# Side-chain substitutions in a minibinder against acyl carrier protein

The most distinctive residue of this site was a serine at the start of a helix, set between an aspartate and a methionine. In the target, a bacterial acyl carrier protein, this conserved serine normally bears the arm that holds growing acyl chains. All structures and binding effects described here were computed, and none was measured.

Target sequence: MTDQDIRQAISEELERIAPDIDFGAVDPTSDLREELDIDSMDFLNFITALHQRLGIDIPELDYPKLTTLDGAAAYVAKTLGESAA

Starting minibinder, 84 residues: SPYIPTRRDIREYRELLRELEEFHEEIVRELIRRGAPEDKFIFLDWQTRLLAEDIERYVRRGMIPKAKERFRRFKRFMQSLAKR

Structure prediction before any mutation:
Amino acid sequence: MTDQDIRQAISEELERIAPDIDFGAVDPTSDLREELDIDSMDFLNFITALHQRLGIDIPELDYPKLTTLDGAAAYVAKTLGESAA
Amino acid sequence: SPYIPTRRDIREYRELLRELEEFHEEIVRELIRRGAPEDKFIFLDWQTRLLAEDIERYVRRGMIPKAKERFRRFKRFMQSLAKR
Repeated sequence: MTDQDIRQAISEELERIAPDIDFGAVDPTSDLREELDIDSMDFLNFITALHQRLGIDIPELDYPKLTTLDGAAAYVAKTLGESAA
Repeated sequence: SPYIPTRRDIREYRELLRELEEFHEEIVRELIRRGAPEDKFIFLDWQTRLLAEDIERYVRRGMIPKAKERFRRFKRFMQSLAKR
């Protein structure tokens, strides 16, 4: 998957959780809970959705790495690259 | 303009934080009893901090019922986690 494909997948799963948000206005370096006005349980649902959609394993200790769009995209790219290797 | 928390809001916030501390201690004791790995304690500490942040954000907006519901969801989640 390209970086654009990865970011699109992430945005689609976040849209299911926060359907009223203008994702074009989201700062990709800011905390998703603040940007999307979601709580930390919604964030856990996002992690579960990524696992189910992309087939990646996300250890609990890695969850903090996915708290921004940039962080989530980087994590997914790295994890998919490792699986292919 | 932003909502300004009342004295009642502050009291509710402090009570929720006290309850959170008590709950955190309960889960720590369960993890110790089960011989849980260090990763579970680290995850618990992180999740507890995130809950405290969620509660503060809801209280700052005058959304006490939402803060209480969020705490109930957290308790169910962590109790399930501690048993796995």

The serine, Ser40, followed an acidic target loop containing Asp37 and Asp39, and the binder faced the site with its second and third helices. Both chains had an Asp39 and a Phe43, so ownership matters. Each design was made from the running best and compared with it, beginning with the starting sequence.

## Y58H and R61Y

Binder Tyr58 lay against target Asp39 and hydrogen-bonded to it, while binder Arg61 formed a salt bridge with target Asp37. What happened to predicted binding with Y58H and R61Y was that it fell sharply.

No reliable pose emerged. Histidine is shorter than tyrosine, and tyrosine lacks arginine's charge, so either substitution could have loosened the hold on the acidic loop.

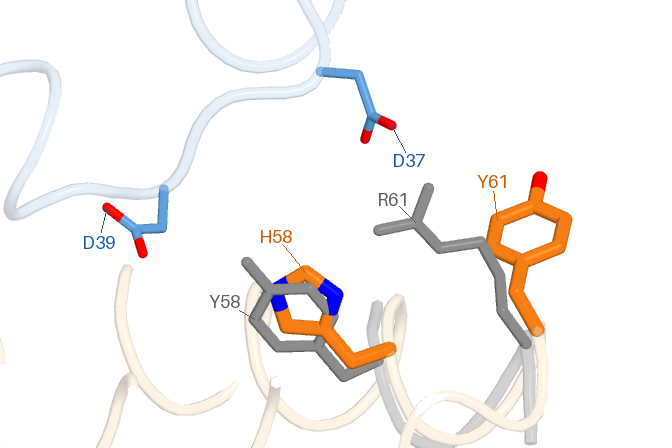
Y58H and R61Y beside target Asp37 and Asp39, with old side chains in gray, new ones in orange and target residues in blue. In every panel, a dashed line is a polar contact in that particular model; some don't hold up in repeat predictions, and the text doesn't count them.

## F43Y and L50D

Binder Phe43 rested on target Glu60 and Tyr63, and binder Leu50 on target Arg33 and Ser40. For F43Y with L50D, the computed call was much worse.

The binder could not be placed with confidence. Burying a charge where leucine had been was a plausible cost, although the added hydroxyl at position 43 may also have contributed.

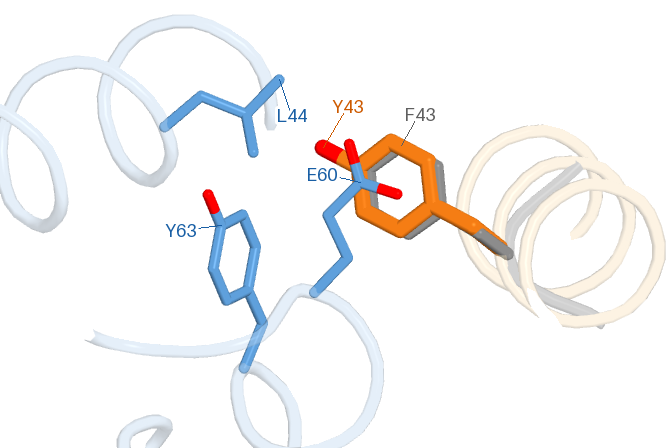
F43Y, laid onto the earlier design's pose, with target Leu44, Glu60 and Tyr63.

## D39K and E53W

Binder Asp39 touched target Leu61, and binder Glu53 paired with target Arg33. The binder bearing D39K and E53W was predicted to engage the target far less tightly than the running best did.

Its new contacts were uncertain. Tryptophan could not supply glutamate's salt bridge, but that loss could not be separated from the charge reversal at binder position 39.

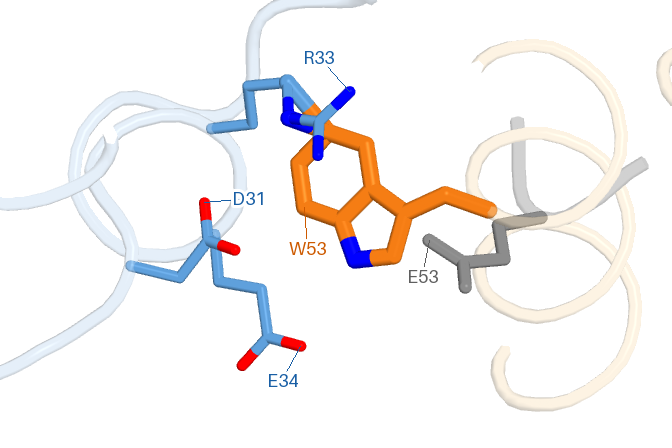
E53W near target Asp31, Arg33 and Glu34.

## F77L

Phe77, on the binder's third helix, covered target Met41 and Leu44. With F77L, modelled target engagement was reduced relative to the running best.

The pose was unresolved. Since leucine is also hydrophobic, the result suggested that this patch preferred the reach and broad face of an aromatic ring.

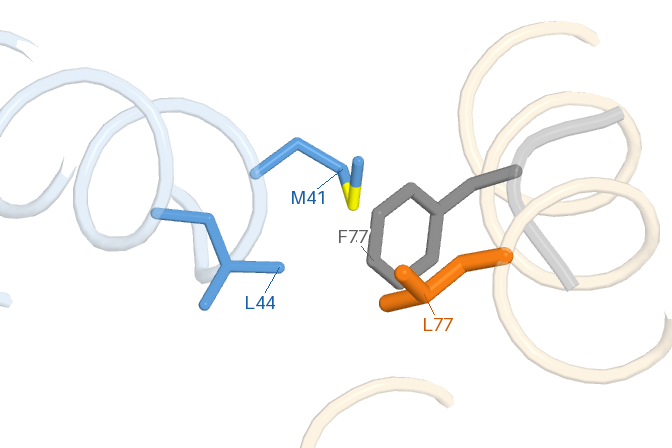
F77L with target Met41 and Leu44.

## F43H

The ring of binder Phe43, on the second helix, met target Glu60 and Tyr63. The predicted effect of F43H on binding was negative.

There was no dependable structure to inspect. Histidine kept a flat ring, but a smaller and more polar one, which probably made it a poorer packing partner.

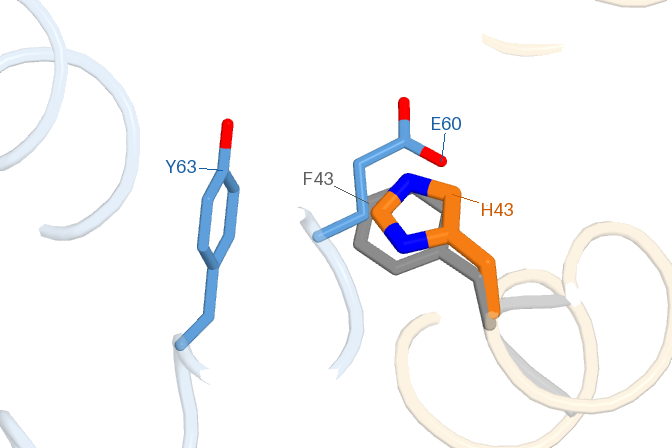
F43H, superimposed on the earlier design's pose, with target Glu60 and Tyr63.

## F43H and W46S

Let's talk about F43H combined with W46S. Binder Phe43 contacted target Glu60 and Tyr63, and one turn along, Trp46 spanned target Phe43, Tyr63 and Pro64. The pair hurt predicted binding.

No clear pose was found. Serine presumably left much of the tryptophan's patch uncovered, but F43H alone had also lost, so the cost of W46S remained unclear.

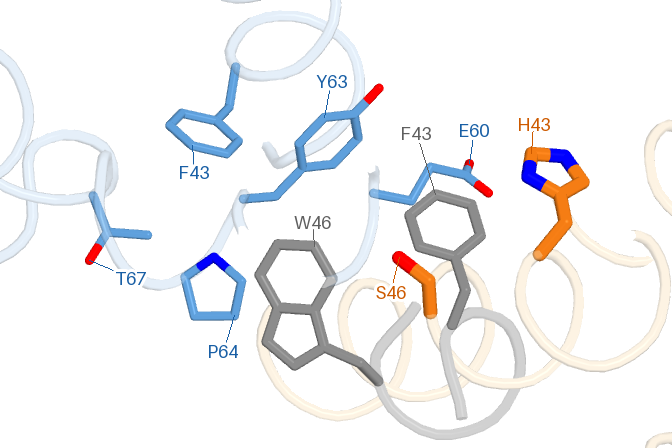
W46S and F43H among target Phe43, Glu60, Tyr63, Pro64 and Thr67.

## Q47S and R57I

Binder Gln47 leaned on target Leu44, while binder Arg57 sat near the like charge of target Arg33. With Q47S and R57I, computed binding went down.

The arrangement of the chains was uncertain. Any relief from charge repulsion was apparently outweighed, perhaps by serine's short reach or by placing isoleucine in polar surroundings.

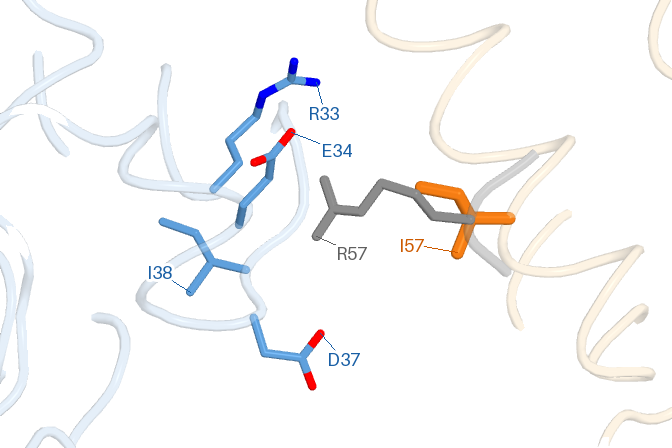
R57I near target Arg33, Glu34, Asp37 and Ile38.

## F43N and E53Y

Binder Phe43 lay against target Glu60 and Tyr63, and binder Glu53 made a salt bridge to target Arg33. On F43N with E53Y, the predicted call was far worse.

The model gave no trustworthy contacts. This design gave up both a packing ring at position 43 and a complementary charge at 53, and either could have mattered.

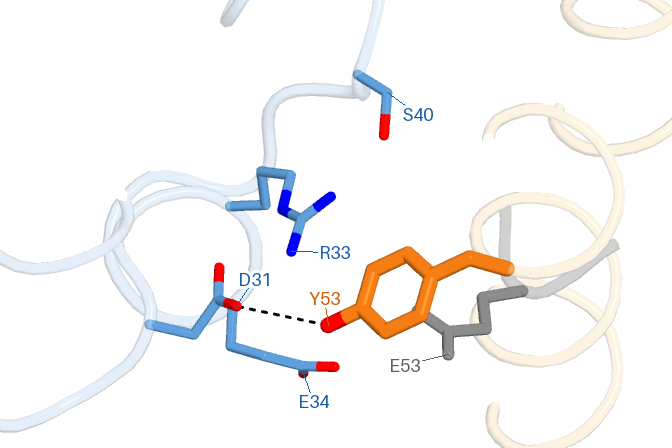
E53Y with target Asp31, Arg33, Glu34 and Ser40.

## F43N

Here only binder Phe43, the partner of target Glu60 and Tyr63, was replaced. The binder bearing F43N was expected to engage the target less tightly than the running best did.

Its pose was unsettled, but a small amide seemed a poor replacement for the ring. The loss was milder than with E53Y included, which implied that replacing Glu53 had carried its own cost.

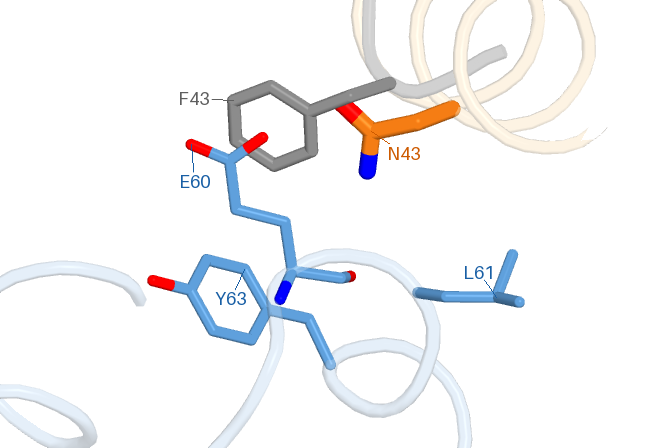
F43N beside target Glu60, Leu61 and Tyr63.

## D39T and F43Y

Binder Asp39 and Phe43 shared one target helix, the former touching Leu61 and the latter Glu60 and Tyr63. Under D39T and F43Y, predicted engagement dropped below that of the running best.

No firm placement resulted. Tyrosine at position 43 had now appeared in two losing designs, but never alone, so its hydroxyl could not be singled out.

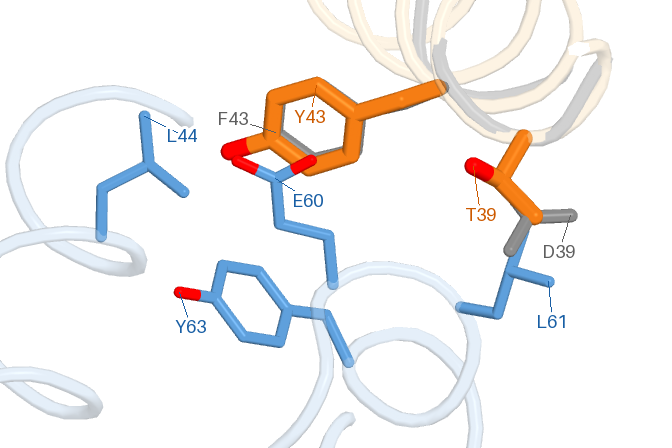
F43Y and D39T, laid onto the earlier design's pose, with target Leu44, Glu60, Leu61 and Tyr63.

## K40R and F77Y

Binder Lys40 formed a salt bridge with target Glu60, and binder Phe77 sat over target Met41 and Leu44. The effect of K40R and F77Y on modelled binding was positive, and both were carried forward in the new running best.

Arg40 kept the salt bridge and Tyr77 kept both packing partners, so the contacts alone did not explain the gain. Arginine can offer a carboxylate two hydrogen bonds, and tyrosine preserved the ring that leucine had lacked, but neither substitution was tested alone here.

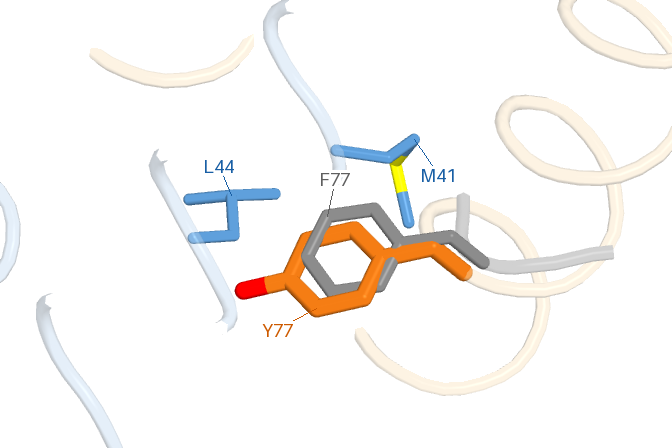
F77Y with target Met41 and Leu44.

## K83R

Consider K83R, near the end of the binder's third helix, where Lys83 had no lasting contact with the target. It left predicted binding about the same and was not kept.

Arg83 likewise found no regular partner, as might be expected away from the interface. Binder Arg70 lost a contact with target Met41 without evident cost.

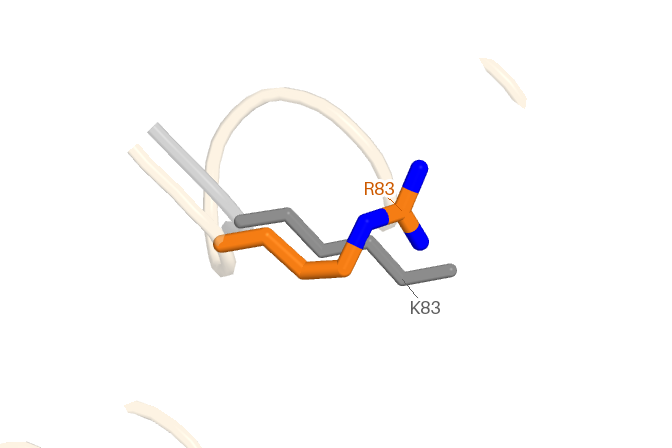
K83R, with no target residue close enough to be drawn.

## W46I

Binder Trp46 lay across target Phe43, Tyr63 and Pro64. What happened with W46I was that computed binding went down steeply.

The complex could not be modelled reliably. Isoleucine, although hydrophobic, probably could not cover three rings as the broad indole had. The earlier loss involving serine agreed with that reading.

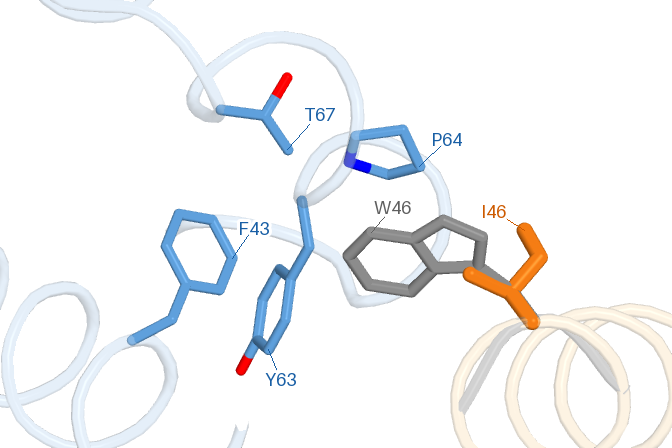
W46I, superimposed on the earlier design's pose, with target Phe43, Tyr63, Pro64 and Thr67.

## L51A

Binder Leu51, on the second helix, only grazed target Ser40. For L51A, the modelled call was worse.

Ala51 made no persistent target contact, and three interactions disappeared elsewhere: binder Trp46 with target Phe43, binder Gln47 with target Leu44, and the salt bridge from binder Arg70 to target Asp39. Leucine may therefore have braced the residues that did the binding.

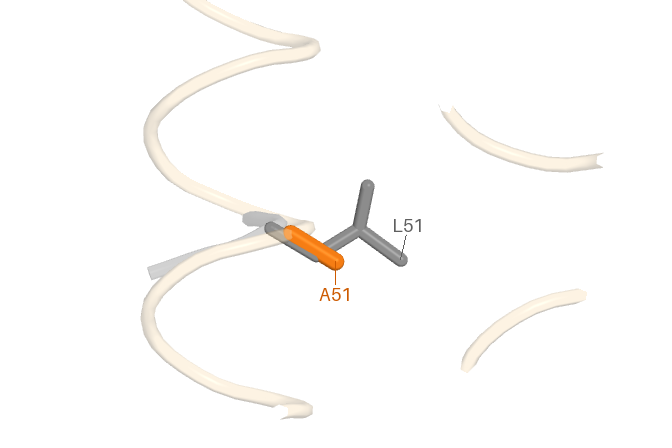
L51A, with no target residue near enough to be shown.

## D39N and F43W

Binder Asp39 met target Leu61, and binder Phe43 met target Glu60 and Tyr63. The binder bearing D39N and F43W was predicted to hold the target much less tightly than the running best did.

No convincing pose was obtained. Tryptophan may have been too bulky for this position, though removing the charge at binder position 39 could also have contributed.

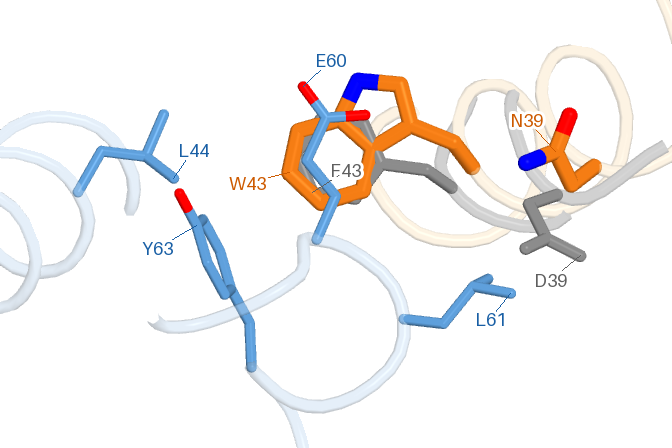
F43W and D39N near target Leu44, Glu60, Leu61 and Tyr63.

## R73A

Arg73, on the binder's third helix, rested against target Met41. With R73A, predicted target engagement was greatly improved, and this design became the running best.

Ala73 still touched Met41, and binder Phe43 gained a contact with target Leu44. A methyl group apparently sufficed beside the methionine, and removing a long, charged side chain may have let the surfaces settle closer together.

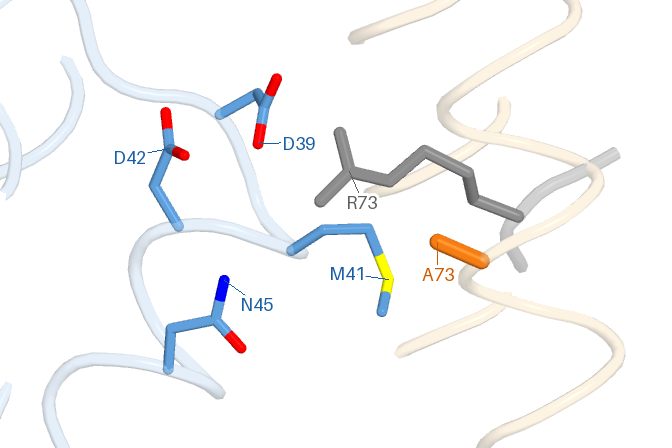
R73A with target Asp39, Met41, Asp42 and Asn45.

## R40K and L51A

Binder Arg40 paired with target Glu60, while binder Leu51 brushed target Ser40. The computed effect of R40K and L51A on binding was strongly negative.

Lys40 scarcely reached Glu60, and Ala51 stayed in marginal contact with Ser40. Binder Phe43 lost target Leu44, binder Trp46 lost target Thr67, and binder Arg70 lost a salt bridge to target Asp42. The penalty exceeded that of L51A alone, suggesting that arginine was preferable at position 40, although the two designs had different parents.

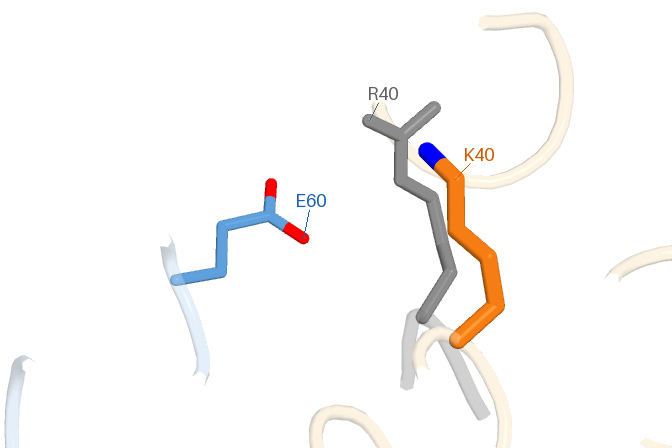
R40K beside target Glu60.

## R57K and R70T

Let's talk about R57K and R70T. Binder Arg57 hydrogen-bonded to the backbone of target Ile38 but lay near the positive target Arg33. Binder Arg70 touched target Asp39 and Met41 and formed salt bridges with target Asp39 and Asp42. The pair helped predicted binding, and both substitutions were kept.

Lys57 retained the backbone bond, gained a salt bridge to target Asp37 and no longer crowded Arg33. Thr70 gave up the salt bridges but hydrogen-bonded to target Asp39 and still touched Met41. Binder Gln47 also gained hydrogen bonds to the side chain and backbone of target Ser40. Better-placed polar groups probably outweighed the lost bridges, though the credit could not be divided.

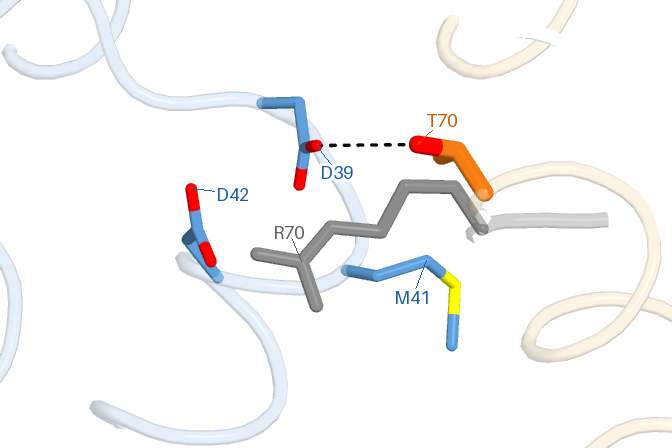
R70T with target Asp39, Met41 and Asp42.

## The overall best design

The best design carried K40R, R57K, R70T, R73A and F77Y. It was predicted to bind far better than the start, and its interface was modelled with confidence.

Final sequence: SPYIPTRRDIREYRELLRELEEFHEEIVRELIRRGAPEDRFIFLDWQTRLLAEDIEKYVRRGMIPKAKETFRAFKRYMQSLAKR

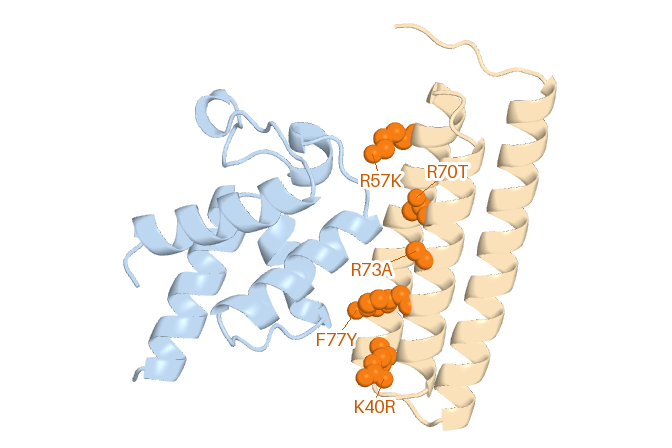
The whole final complex, with the target in pale blue, the binder in pale orange and the side chains that differ from the start as orange spheres.

## What this target wants from a binder

The predictions favored aromatic side chains over the target's nonpolar patches: binder Phe43 against target Leu44, Glu60 and Tyr63, binder Trp46 across target Phe43, Tyr63, Pro64 and Thr67, and a ring at binder position 77 over target Met41 and Leu44. Beside Met41 they strongly preferred alanine to arginine at binder position 73, and they favored keeping binder Leu51, probably as a support.

Around that core they favored matched polar groups. Binder Arg40 paired with target Glu60, binder Glu53 and Asp54 with target Arg33, and binder Lys57 and Arg61 with target Asp37. Binder Tyr58 and Thr70 hydrogen-bonded to target Asp39, and binder Gln47 and Asp54 to target Ser40. These preferences were less certain, since Asp54 was never varied and the others changed only in pairs.

The clearest things to avoid, by these predictions, were smaller polar residues at binder position 43, aliphatic replacements for the rings at 46 and 77, and trimming Leu51 to alanine. Paired substitutions also argued, more tentatively, against an acid at position 50 or an aromatic residue in place of Glu53.